Client: The target is a DUF2188 domain-containing protein from Bacteria candidate phyla: MIPKQVWVSPNEDGWKVKSAGADRATAIVETKAEAVELAREIAMNKKAELIVQNSDGEIGWRNSYGSDTFPPRG

The starting binder is a nanobody: EVQLVESGGGLVQAGESLRLSCAASGSIDSIAYMGWYRQPPGKQREGVAAIFNTGNEMYAESVKGRFAISKANAKNTVYLQMNSLRPEDTAVYYCKVFRRLRSYWGQGTQVTVSS

This is the structural model for those sequences.
Amino acid sequence: MIPKQVWVSPNEDGWKVKSAGADRATAIVETKAEAVELAREIAMNKKAELIVQNSDGEIGWRNSYGSDTFPPRG
Amino acid sequence: EVQLVESGGGLVQAGESLRLSCAASGSIDSIAYMGWYRQPPGKQREGVAAIFNTGNEMYAESVKGRFAISKANAKNTVYLQMNSLRPEDTAVYYCKVFRRLRSYWGQGTQVTVSS
């Protein structure tokens, strides 16, 4: 079984949201906070693990959304 | 601030198609994604499809192969083509724009699929 992971990583001009194994980023945004919120929704939709890196590239935290989706914020 | 205008909902029979549209206006720079959510009767709102600022598309597993999201070059108008509709697709469908940490929601449009 292929694990489903969504990564939030620092990028040259902001923050990148990318599914594990994908060639391209799903989104690139200006702030970590925006990237995290976006990636959380993607992970909930895919029932995937969210992995968030710090600005130095080390993993800061992670969370799993292998159950039903959260209610939208809003 | 972002204003969203949805259209295209209605009552159809199973197997038929509908196309939803959502036009965004106002402060529309720096949109991270636009997408569609739905709230089935008695259930929590769930994501259906999204199109991101890189052009990437994402779909819920329950709609893959049947629904297609697209965005017009006139910009900030997103469409959801819903094919092979089933009774379980019955829900209020909401357009969403995510911009600068804020979520903007449309008023919702009812889609009802009878068997």

Where do they meet?

Consultant: Along a target helix bearing E34, E37, L38, E41 and I42, the strand from T26 to V29, and nearby loops. Every structure and outcome here is predicted, and none is measured. Numbering is sequential along each chain, not by an antibody scheme. Substitutions are always in the binder, and each is compared with the parent, the best design so far.

Client: Round one is F52A. In CDR2, F52 rests against target T26, A27, L38 and I42. Does this loosen the binder's hold?

Consultant: Yes, the predicted hold is weaker, and no reliable pose emerges. The ring spans strand and helix, so a lone methyl group probably leaves a hydrophobic gap.

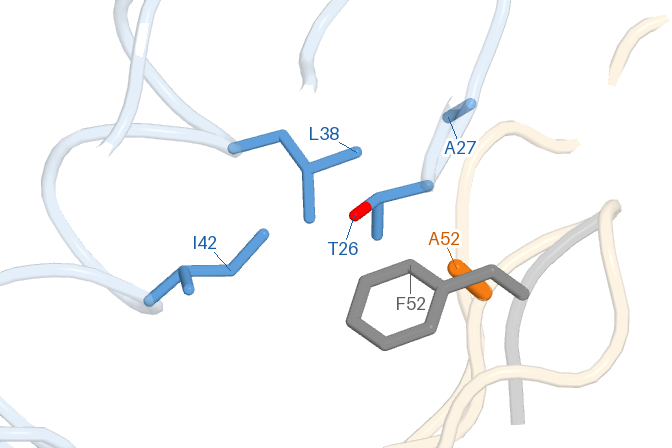
F52A beside target T26, A27, L38 and I42, with the old side chain gray, the new one orange and target residues blue. In every panel, a dashed line is a polar contact in that particular model; some don't hold up in repeat predictions, and the text doesn't count them.

Client: K96, in CDR3, forms a salt bridge with target E41. Does K96I reduce binding?

Consultant: Yes, predicted binding drops, and the binder's placement becomes uncertain. Isoleucine cannot pair with a carboxylate, which likely leaves that acid short of a partner.

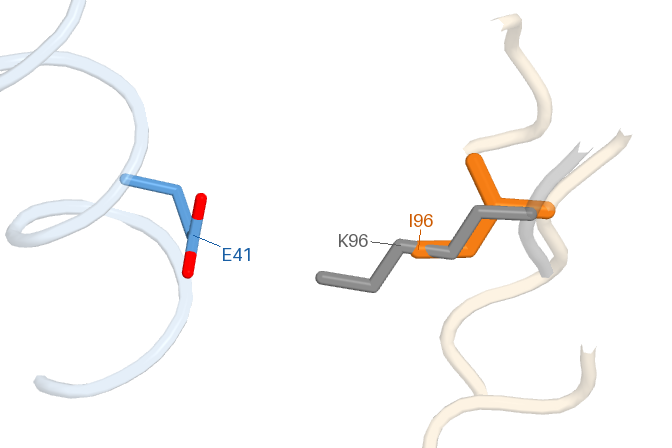
K96I with target E41.

Client: Next is S30N+L101H+S103R. In CDR1, S30 grazes target E34. In CDR3, L101 lies against target A33, E34 and E37, while S103 has no lasting contact. Keep, cut, or indifferent?

Consultant: Indifferent; predicted binding is about flat, so the parent stays. Binder N30 brushes target E30, H101 retains target A33 and E34 but loses E37, and R103 forms salt bridges with target E37 and E41. Gains and losses may cancel, but these substitutions cannot be judged separately.

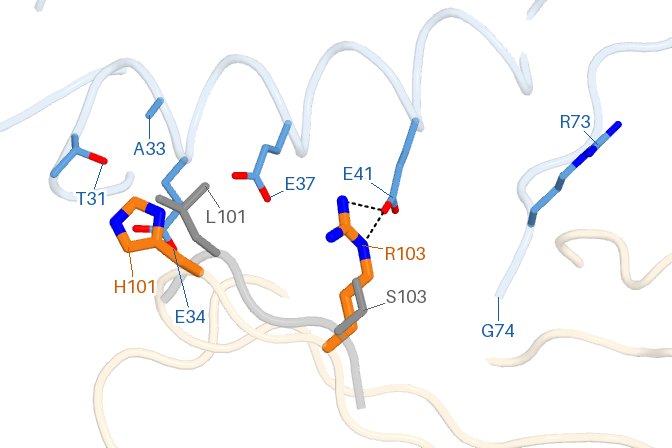
L101H and S103R with target A33, E34, E37, E41 and their neighbours.

Client: Does F52H, at the ring between the target's strand and helix, cost us binding?

Consultant: Yes, binding is predicted to suffer, with no dependable pose. Histidine is aromatic but smaller and more polar, probably a poor match for target L38 and I42.

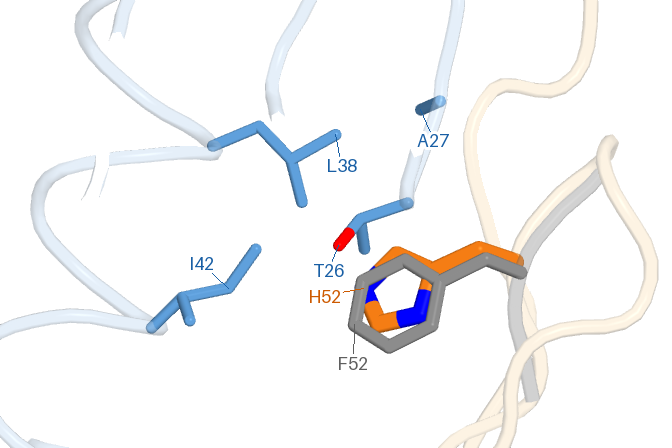
F52H with target T26, A27, L38 and I42.

Client: Does F52M, in that same patch, weaken the grip?

Consultant: Yes, the modelled grip weakens, and the pose is again unresolved. Methionine is hydrophobic but flexible. With alanine and histidine, this suggests the patch needs a broad, flat, nonpolar surface.

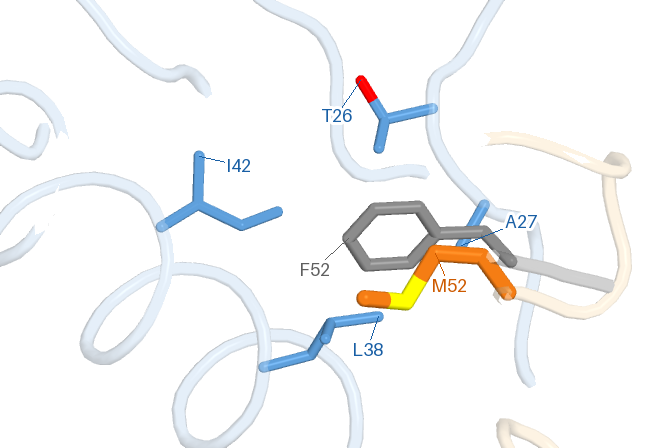
F52M with target T26, A27, L38 and I42.

Client: Now A32P+F98W+S103T. A32 in CDR1 skims target V29 and E34, F98 in CDR3 skims target E34, E37 and L38, and S103 has no steady partner. Does the set reduce binding?

Consultant: Yes, it lowers expected binding and gives no trustworthy complex. Proline could distort CDR1, or tryptophan could crowd the helix, but no single substitution can be blamed.

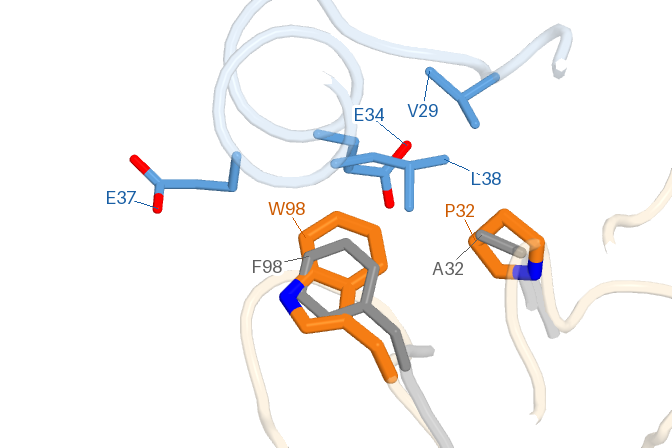
F98W and A32P with target V29, E34, E37 and L38.

Client: N53, in CDR2, hydrogen-bonds to the backbone of target I28. What is your call on N53I?

Consultant: Cut; predicted binding worsens, and the binder finds no convincing position. Isoleucine's side chain cannot hydrogen-bond, so an anchor on the strand is probably lost.

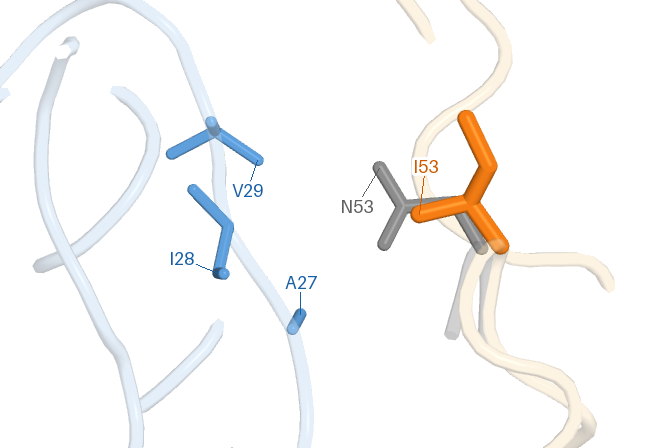
N53I laid onto the parent's pose, with target A27, I28 and V29.

Client: F98 meets target E34, E37 and L38 only lightly. Does F98L alone cost anything?

Consultant: Yes, computed binding falls, with no settled pose. Such faint contacts don't explain the loss, though the ring may support the shape of CDR3.

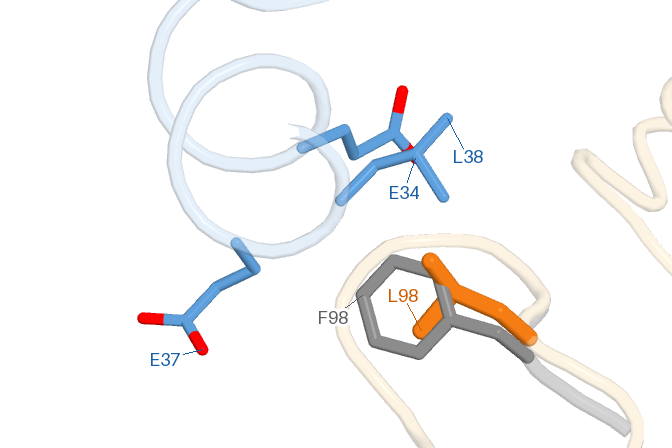
F98L with target E34, E37 and L38.

Client: Does N53Y, at the hydrogen bond to the backbone of target I28, loosen the hold?

Consultant: Yes, the predicted hold slackens, and the arrangement is uncertain. Tyrosine can hydrogen-bond, but its hydroxyl probably sits too far out to replace the short amide.

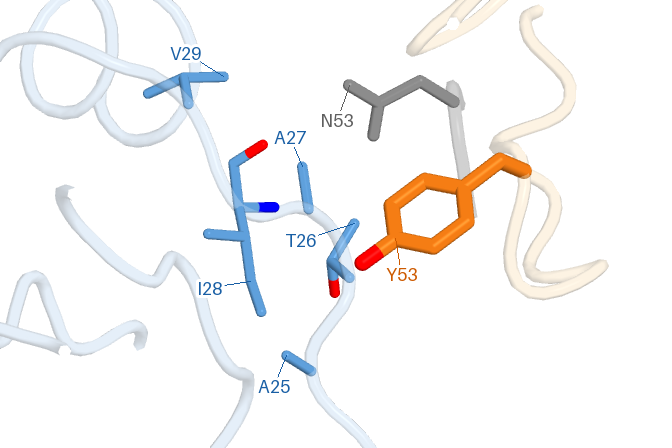
N53Y beside the target stretch from A25 to V29.

Client: A32 just brushes target V29 and E34. Does A32R reduce binding?

Consultant: Yes, modelled binding declines, without a credible pose. Target acids are nearby, but this position may lack room for a long side chain.

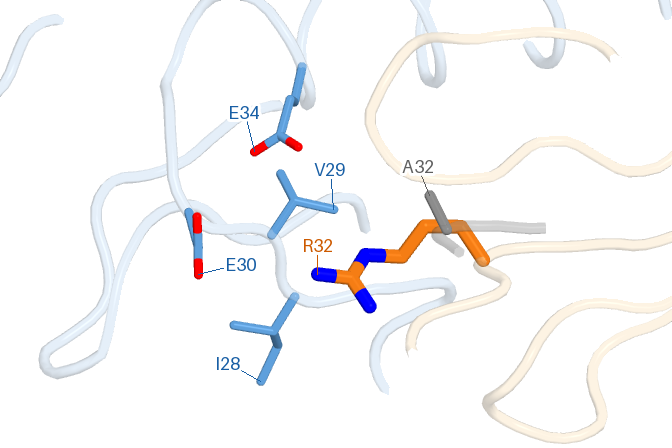
A32R with target I28, V29, E30 and E34.

Client: Back to the salt bridge between binder K96 and target E41. Keep or cut K96R?

Consultant: Keep; predicted binding improves, and this becomes the parent. R96 preserves the salt bridge. Its longer reach and flat guanidinium group may engage the carboxylate better, and the isoleucine result also points to a need for positive charge.

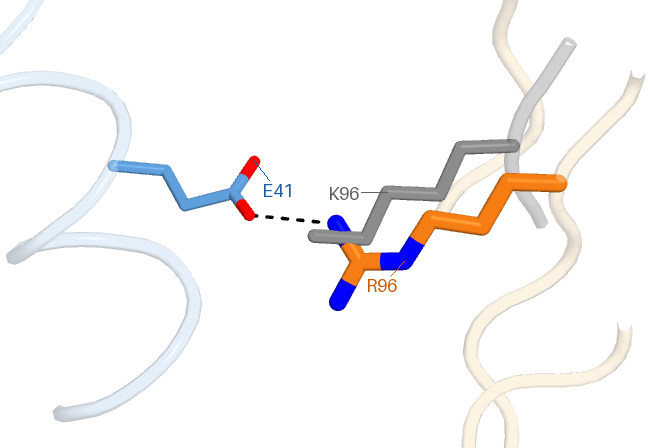
K96R with target E41.

Client: On this parent, does N53S cost anything at the link to the backbone of target I28?

Consultant: Yes, the predicted loss is large, and no clear pose remains. Serine is polar but probably too short. All three replacements suggest that asparagine's length and amide geometry matter together.

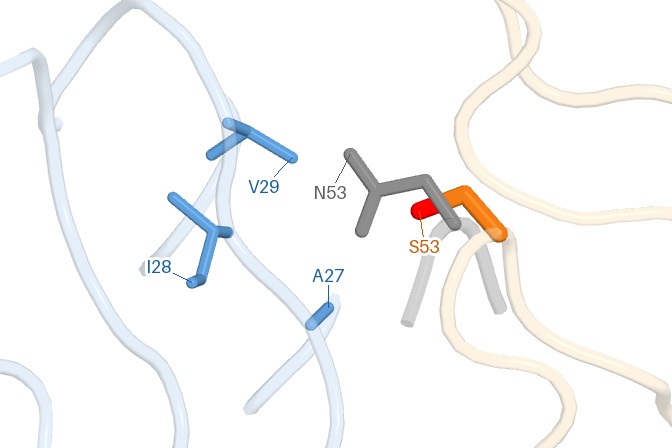
N53S with target A27, I28 and V29.

Client: Consider S30H+N56M+S103D. In the parent, S30 grazes target E30, N56 in CDR2 lies on target T26, and S103 has no regular contact. Is the hold reduced?

Consultant: No, the predicted hold becomes firmer, and all three enter the parent. Binder H30 packs against target E30 and hydrogen-bonds to it, M56 stays on target T26, and D103 meets target R73, an opposite charge. Binder R100 also gains a salt bridge with target E30. These added loop contacts plausibly help, though no substitution earns the credit alone.

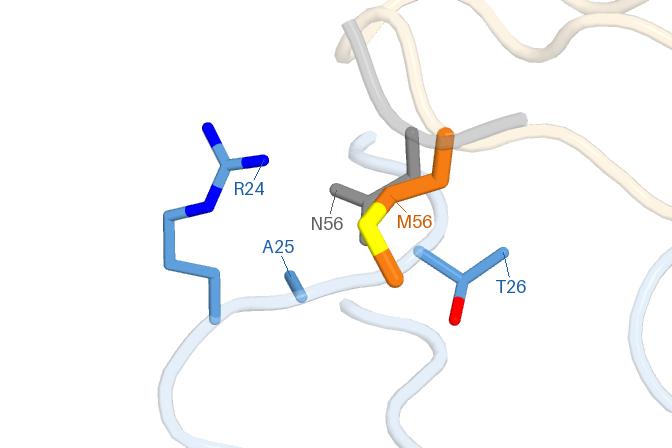
N56M with target R24, A25 and T26.

Client: Y33, in CDR1, leans on target L38 and hydrogen-bonds to target E41. Does Y33Q reduce binding?

Consultant: No, predicted binding rises substantially, giving a new parent. Q33 keeps both interactions, so the contacts alone don't explain the gain. A slimmer, flexible side chain may reach the acid with less crowding.

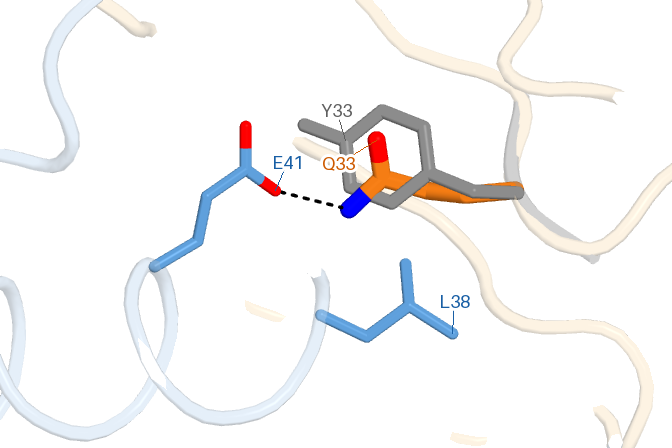
Y33Q with target L38 and E41.

Client: M58, in CDR2, now nestles against target E41, I42 and N45. Your call on M58V?

Consultant: Cut; predicted binding worsens sharply. V58 makes no sustained contact. Binder Q33 loses its hydrogen bond to target E41, F52 loses contact with target L38, and the Y59 backbone loses its hydrogen bond to target N45. Methionine's reach probably helps seat the binder along the helix.

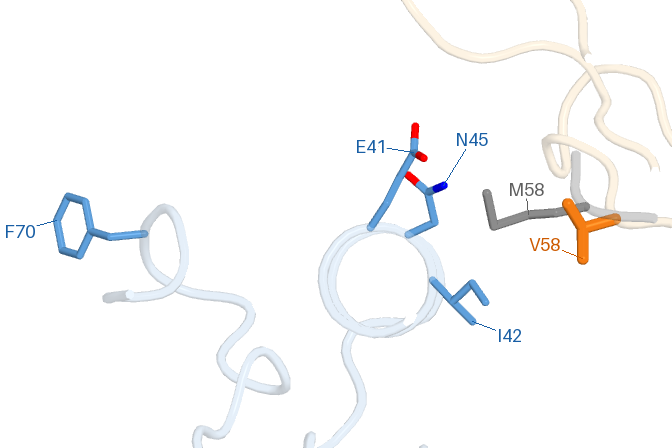
M58V with target E41, I42, N45 and F70.

Client: E57, in CDR2, has no steady contact with the target. Does E57P cost us anything?

Consultant: No appreciable cost is predicted, but no gain either, so the parent stays. P57 also lacks a lasting contact, which may explain the tolerance. Binder T54 loses a hydrogen bond to the backbone of target A25, and F98 loses its packing against target E34, with little apparent effect.

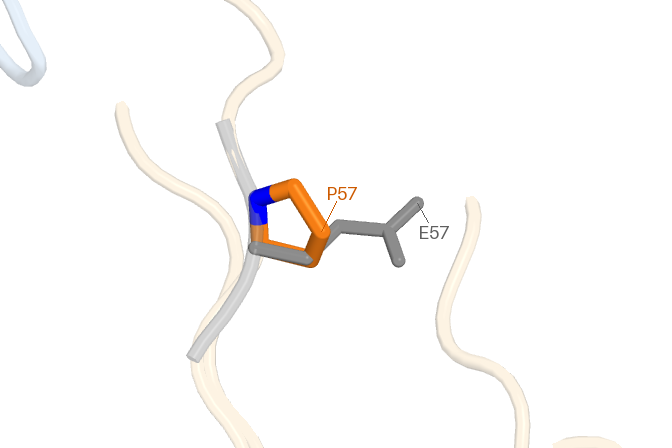
E57P, with no target residue close enough to be drawn.

Client: Which design is best overall?

Consultant: The one carrying S30H+Y33Q+N56M+K96R+S103D. It is predicted to bind far better than the start, with a confidently modelled interface: EVQLVESGGGLVQAGESLRLSCAASGSIDHIAQMGWYRQPPGKQREGVAAIFNTGMEMYAESVKGRFAISKANAKNTVYLQMNSLRPEDTAVYYCRVFRRLRDYWGQGTQVTVSS

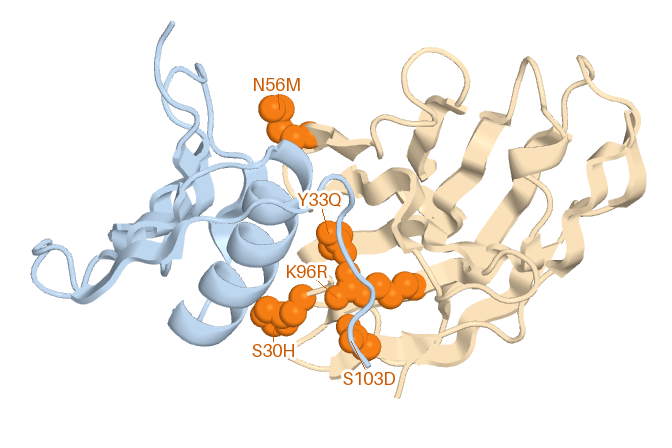
The final complex, target pale blue and binder pale orange, with side chains that differ from the start as orange spheres.

Client: What does this target want from a binder?

Consultant: The predictions favor surrounding target E41 with an arginine at binder position 96 and hydrogen bonds from Q33 and framework Y37. They favor phenylalanine at 52 across the hydrophobic patch, asparagine at 53 against the strand backbone, and a long nonpolar side chain like M58 along the helix. Binder F98 and the small A32 are best retained.

At the edges, binder H30 and R100 pair with target E30, and D103 forms a salt bridge with target R73, though their separate contributions are unknown. Avoid removing the charge at binder position 96, shortening 58, putting a long side chain at 32, or assuming that similar chemistry will do at 52, 53 or 98.